The target is a response regulatory domain-containing protein from Burkholderia sp. Leaf177.

Target sequence: MCYSLEIGLIVQLCRSCTAARLRTLIPVFEKMSKRLPHDDQTEFSVWNKKRSVQPGIQRKVLVAHTDRSIGESIVLMLGLRGNSSMYAPDLESLHLQLDFWDPAVVFIDTRLEDKTDYAFMLAMKSDPLHSARLWIAMSDIAKEESAETLRNMGFDGLCRRPCPVWKLYEILNEFYLPITRQHDPDQDK

Starting binder sequence: MEDIERFIEAIAEKNGVSPRIARAVYSFIKYQYEADDPEEFMENLEELAEKFGLNFDEFAQFIRLQ

Co-folded model of the target and the binder:
Amino acid sequence: MCYSLEIGLIVQLCRSCTAARLRTLIPVFEKMSKRLPHDDQTEFSVWNKKRSVQPGIQRKVLVAHTDRSIGESIVLMLGLRGNSSMYAPDLESLHLQLDFWDPAVVFIDTRLEDKTDYAFMLAMKSDPLHSARLWIAMSDIAKEESAETLRNMGFDGLCRRPCPVWKLYEILNEFYLPITRQHDPDQDK
Amino acid sequence: MEDIERFIEAIAEKNGVSPRIARAVYSFIKYQYEADDPEEFMENLEELAEKFGLNFDEFAQFIRLQ
Repeated sequence: MCYSLEIGLIVQLCRSCTAARLRTLIPVFEKMSKRLPHDDQTEFSVWNKKRSVQPGIQRKVLVAHTDRSIGESIVLMLGLRGNSSMYAPDLESLHLQLDFWDPAVVFIDTRLEDKTDYAFMLAMKSDPLHSARLWIAMSDIAKEESAETLRNMGFDGLCRRPCPVWKLYEILNEFYLPITRQHDPDQDK
Repeated sequence: MEDIERFIEAIAEKNGVSPRIARAVYSFIKYQYEADDPEEFMENLEELAEKFGLNFDEFAQFIRLQ
């Protein structure tokens, strides 16, 4: 039993065993939202493979989210992996940060567009300055936010909420991936 | 709401971190727990503990009571 009923035991077990699928036995972490995936649904997908302009640039990542507590938590976690991150609570703040801070990557909660029917993203798509950024939807699992719909609005990819930070790390690491080094036979072992 | 804020303040003081950090950690635990990847969750939780010197027993107890 790798996971127990308390976080303290979980930390201890993590040091002494490999992970196992026992979190369904540990209600202590949170009552989970049990949404069934749609057919062919993925937890994340990036269909436009954009890359950072050059190596060594500061990794500026903007997180726009309706819930401040969640958004700032994501920012903290991204910072642990060397990202320079800021939180935006609404589209107005997001737009100001695009101008002032010029982030290369924007994670945006699709609920920010609930009342605008993606007008903000369509405007970003139409402007070459903003369409050059990596735009990732933090989307609902529900059917009305399909990958096709999000692609048509100008998003480059999606991560389904609650958007685990390790999926965001994967997206960021791919975007900032340095040039692959030449194969070294002496390092093959 | 106010119960959560009082918990955040108390645990921040007990662990020697700012309330902002404690709140971010609480939110990570509450909203990032994933059925499909417990190894990744635990790796990030351990990273938080190492970085900030945190004891998660009290976080777990509070979350369980909600």

All structures and outcomes described here are computed predictions, and none has been tested in the laboratory.

Round 1 makes the replacements E34K and E39I in the starting binder, the first template, and predicted affinity decreases. Loop residue 34 trades a marginal contact with the target's W166 for packing against P162, and the binder shifts. Position 39 makes no lasting contact either way, so the contacts leave the loss unexplained.

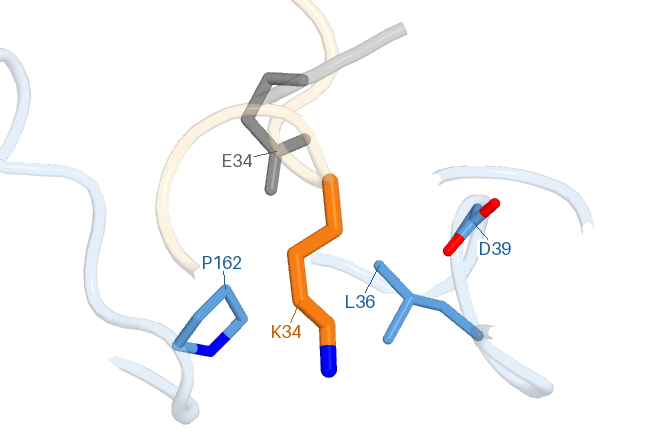
E34K near target L36, D39 and P162, with the old side chain gray, the new one orange and target residues blue. Only one of the repeated predictions is pictured each time, with dashes for its possible hydrogen bonds; the description keeps to bonds found in a majority of the models.

Round 2 combines R23N, F28L, Y31F and R64F. Predicted binding is much weaker, and no reliable complex emerges. In the template's helix 2, F28 lies against the target's M77, V165 and W166, while Y31 rests on I70. Leucine may be too small for that hydrophobic patch, though any of the four replacements could contribute.

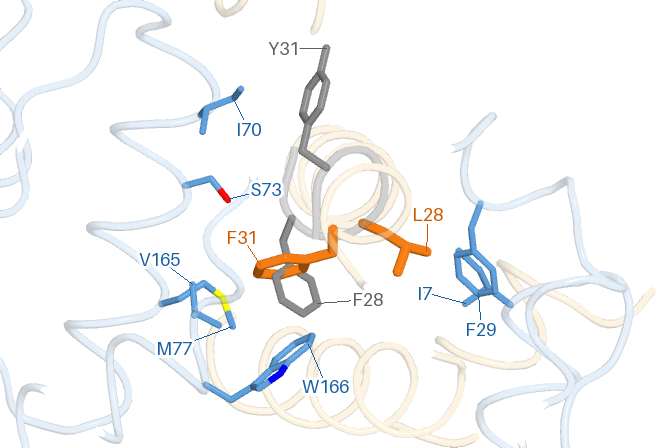
Y31F and F28L overlaid on the template's pose, near target I70, S73, M77, V165 and W166.

With R20K and M42W in round 3, predicted affinity decreases. Lysine preserves the salt bridge to the target's E72. Tryptophan in helix 3 reaches the target's L13, I26 and F29, where methionine had no stable partner, but the binder also moves. Added contacts do not guarantee a better fit.

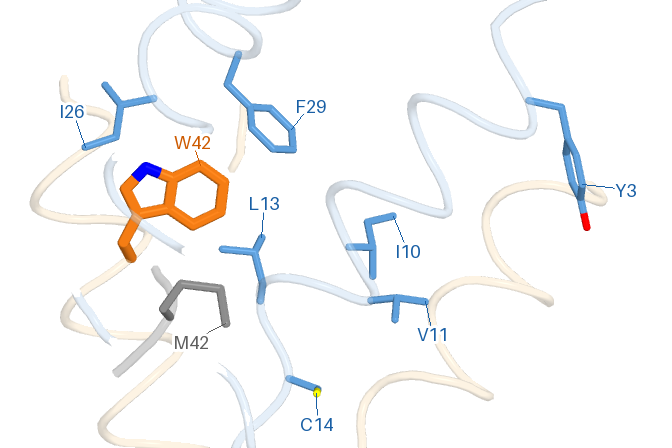
M42W near target L13, I26 and F29.

Round 4 introduces M42N, E47L, K51R and A60R, and predicted binding is stronger. In helix 3, L47 replaces a salt bridge to the target's R81 with packing, plausibly along the arginine's hydrocarbon stem. R51 lies against target L80 as lysine did, and N42 makes no persistent contact. As the binder resettles, its positions 60 and 64 leave target V28, and its N44 packs more closely with target Y169. The credit cannot be divided, and all four replacements enter the template.

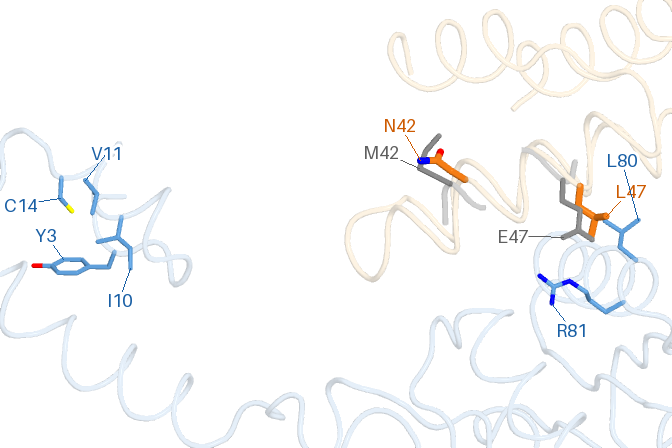
M42N and E47L, with target Y3, I10, V11, C14, L80 and R81.

Round 5 tests I21Q and Q32Y. Predicted affinity decreases sharply. Position 21 only grazes the target's L76 before and after. The loop residue Q32, however, hydrogen-bonds to the target backbone at both C163 and V165, and tyrosine keeps only the first bond. Glutamine's amide, both donor and acceptor, probably suits this exposed backbone better. Binder N44 also loses its packing against target Y169.

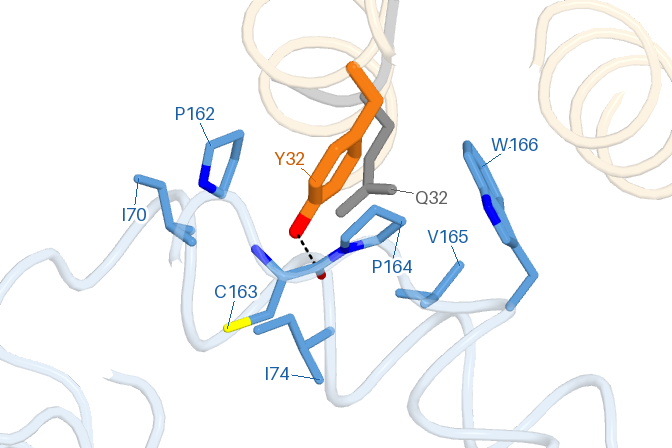
Q32Y beside target P162, C163, P164, V165 and W166.

F28S, D36N, N44Q and R51E follow in round 6, where predicted binding is far weaker and the binder cannot be placed with confidence. In the template, F28 covers target M77 and W166, N44 hydrogen-bonds to Y169, and R51 meets L80. Small, polar serine cannot supply a ring's nonpolar surface. Both rounds that remove F28 lose a dependable pose, which suggests an anchoring role, although neither isolates it.

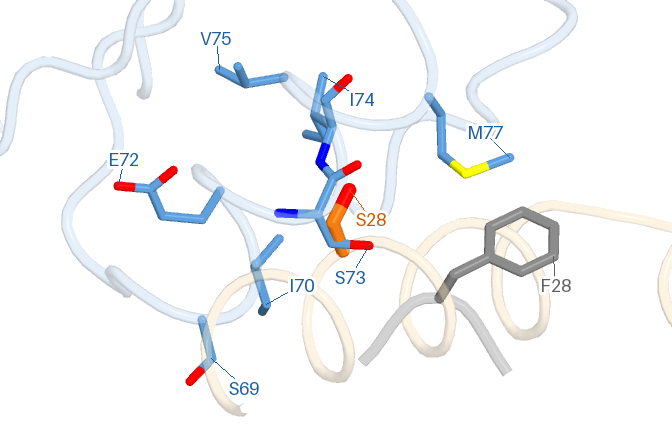
F28S overlaid on the template's pose, near target I70, S73 and M77.

In round 7, V25I and D36G give a decrease in predicted affinity. Residue 25 still only brushes the target's L76, while residue 36 exchanges a faint contact with P164 for one with R35. The binder adopts a different orientation, perhaps because glycine loosens its loop.

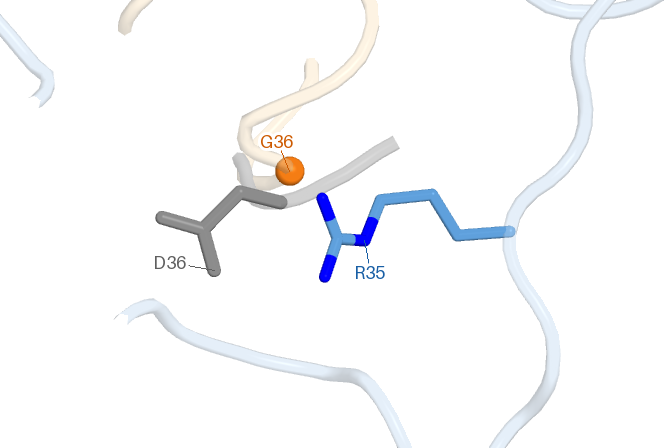
D36G near target R35, with the old binder overlaid on the new pose.

Round 8 pairs Y31H with F56Y, and predicted binding is much weaker. The template's Y31 packs against target I70 and P162 and hydrogen-bonds to the P162 backbone. The shorter histidine retains only I70, so reach may matter here. Position 56, in helix 4, has no regular target partner, but its new hydroxyl could disturb the binder's own packing.

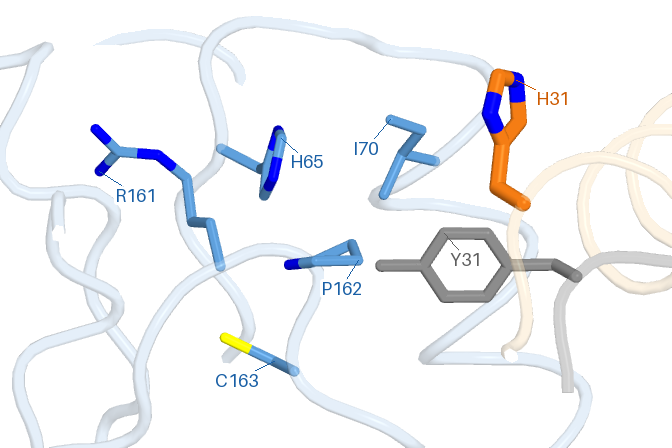
Y31H near target I70, R161, P162 and C163.

Predicted affinity decreases with E40A and F41Y in round 9. Both helix 3 positions still touch the target's W166, although the binder moves somewhat. The contacts offer no clear cause, but a smaller side chain at 40 or a more polar one at 41 may cover the tryptophan less well.

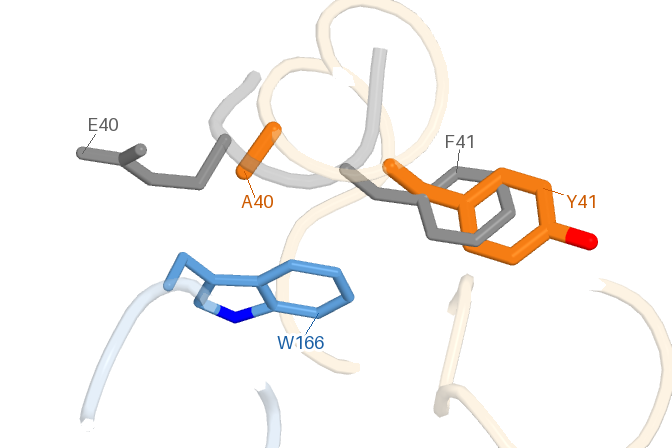
E40A and F41Y beside target W166.

Round 10 brings Y33K and N44Y, and predicted affinity increases. N44 touched the target's M77 and Y169. Tyrosine gives up Y169 but spans M77, R81, V165 and W166, and hydrogen-bonds to R81. A ring with a polar tip seems well matched to a hydrophobic patch edged by arginine. In the adjusted pose, binder E40 gains a salt bridge to R81, and K33 packs against target P162, where Y33 had no lasting contact. Either replacement may contribute, and both join the template.

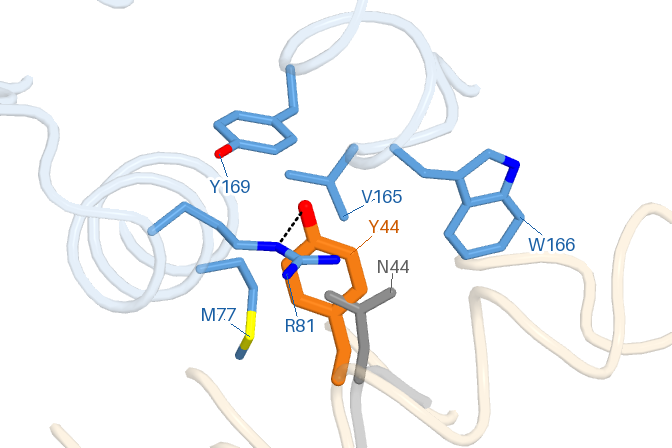
N44Y among target M77, R81, V165, W166 and Y169.

Round 11 tries E43K and F52L in helix 3, and predicted binding is weaker. E43 formed a salt bridge with the target's R81, whereas lysine shares the arginine's charge and scarcely meets it. Binder E40 loses its bridge too, and K33 leaves target P162. The smaller L52 no longer reaches target L76, so both charge pairing and packing may suffer.

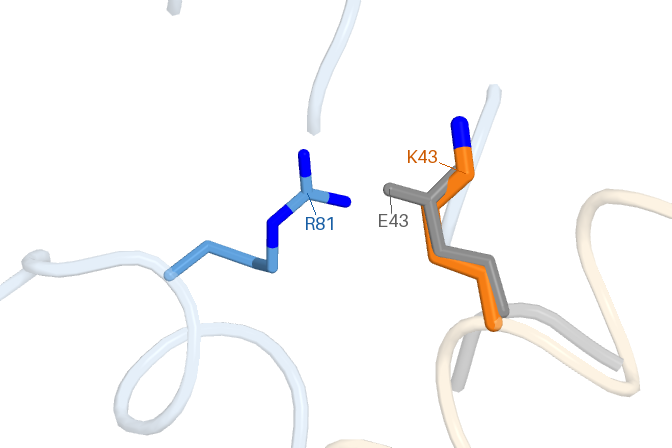
E43K near target R81.

With Y31E, Y44W, L47T and R51E in round 12, predicted affinity decreases. Positions 31 and 51 keep their target partners, I70 and L80. W44 retains tyrosine's packing and adds target Y169, but makes no hydrogen bond to R81. T47 supplies one, yet binder E40 and E43 both lose their salt bridges to that arginine. The broader ring apparently does not compensate for the other changes.

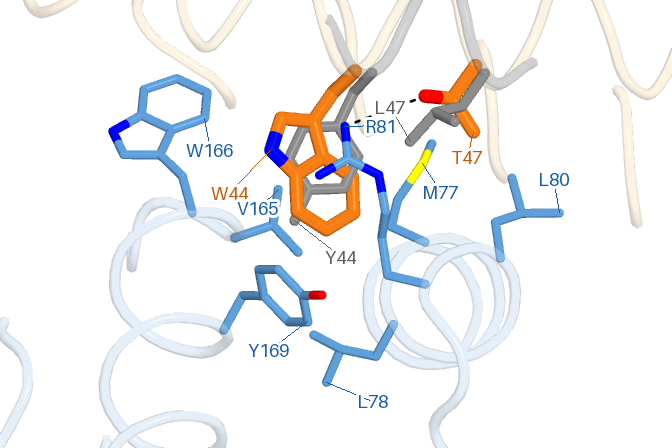
Y44W and L47T near target M77, L80, R81, V165, W166 and Y169.

Round 13 substitutes smaller residues through Y31N and Y44S. Predicted binding is weaker. N31 merely skims the target's I70 and P162, S44 does the same at M77, R81 and Y169, and binder K33 loses P162. Short polar side chains probably leave exposed the surface that the two rings covered.

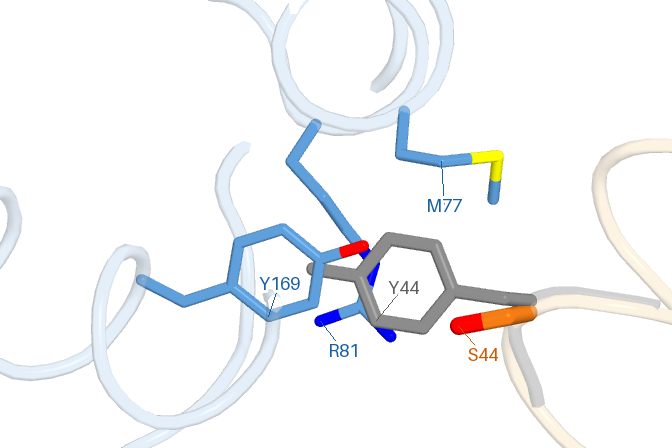
Y44S near target M77, R81 and Y169, with the old binder overlaid on the new pose.

E40I and Y44P make up round 14. Predicted affinity decreases steeply, leaving no trustworthy pose. Both original residues engaged the target's R81 and W166, and neither new side chain can form a salt bridge or hydrogen bond. Proline also lacks a backbone NH and may distort helix 3.

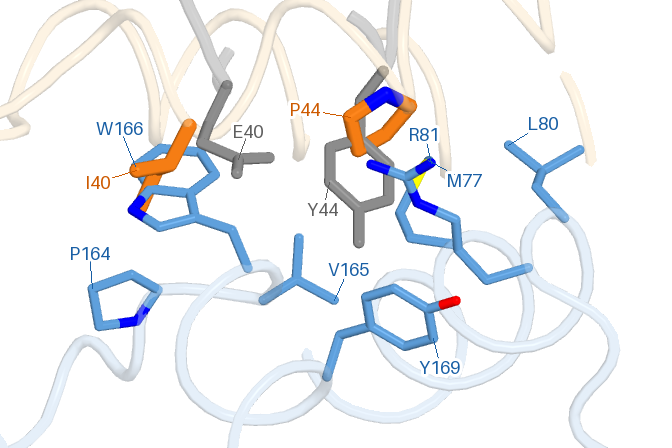
Y44P and E40I overlaid on the template's pose, near target M77, R81, V165 and W166.

Round 15 combines E13R, I21E, Y31H and Y44H, and predicted binding is far weaker. H44 retains the target's M77, V165 and W166 but not R81. E21 puts a charge near hydrophobic target L76 and largely loses isoleucine's packing there. H31 still meets target I70, and position 13 remains without a partner. Binder S27 gains hydrogen bonds to target S69, evidently too little to offset the losses, which include F28's contact with target V165.

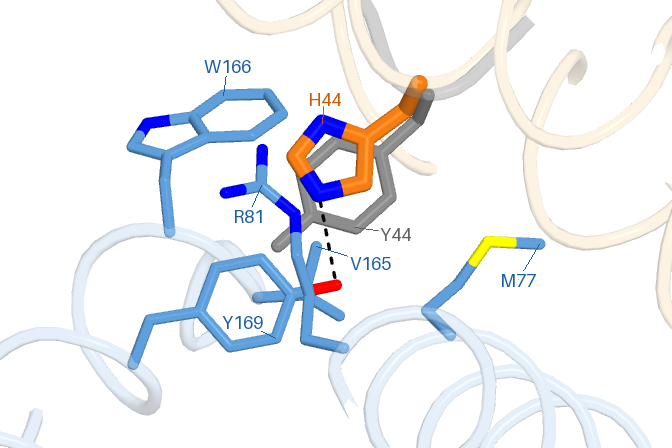
Y44H near target M77, R81, V165, W166 and Y169, with the old binder overlaid on the new pose.

In round 16, R20Y, K33R, E40V and Y44M bring a large decrease in predicted affinity. Y20 and V40 cannot keep the salt bridges to the target's E72 and R81, and R33 loses P162. Flexible M44 turns to target M77, L80 and Y169, abandoning R81, V165 and W166. As the binder slides, its F28 and Q32 also lose their packing on W166, so the loss probably has several sources.

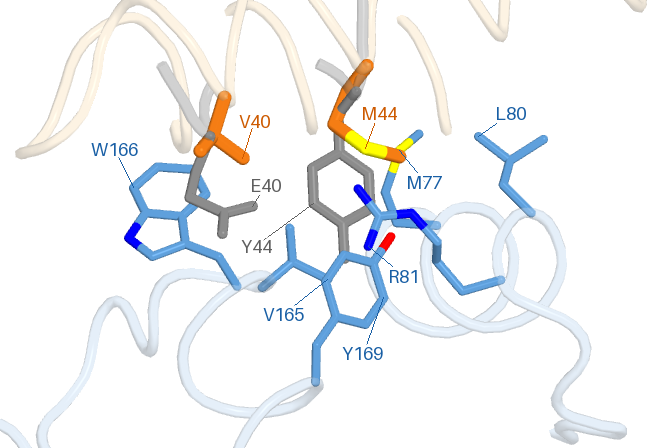
Y44M and E40V near target M77, L80, R81, V165, W166 and Y169.

The best design is the template from round 10, carrying Y33K, M42N, N44Y, E47L, K51R and A60R. Its interface is modelled with confidence, and its predicted binding is much stronger than that of the starting binder.

Final binder sequence: MEDIERFIEAIAEKNGVSPRIARAVYSFIKYQKEADDPEEFNEYLELLAERFGLNFDEFRQFIRLQ

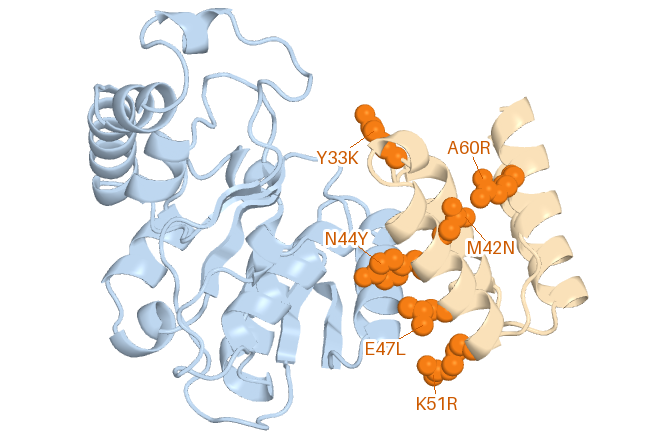
The final complex, with the target pale blue, the binder pale orange and side chains that differ from the start as orange spheres.

For this target, the predictions favor aromatic residues at binder positions 28 and 44 over the patch formed by target M77, V165 and W166, with F41 also against W166. Tyrosine at 44 can hydrogen-bond to target R81 as well, supported by glutamates at 40 and 43. Binder R20 pairs with target E72, Q32 bonds to the backbone of C163 and V165, and Y31 covers I70. Hydrophobic side chains at binder positions 21, 47, 48 and 52 suit the surface around target L76 and L80.

Because every round changes several residues, these preferences are inferences. The predictions argue against shrinking the aromatic residues, putting proline in helix 3, placing positive charge beside target R81, or giving up salt bridges and hydrogen bonds around the central patch merely for added bulk.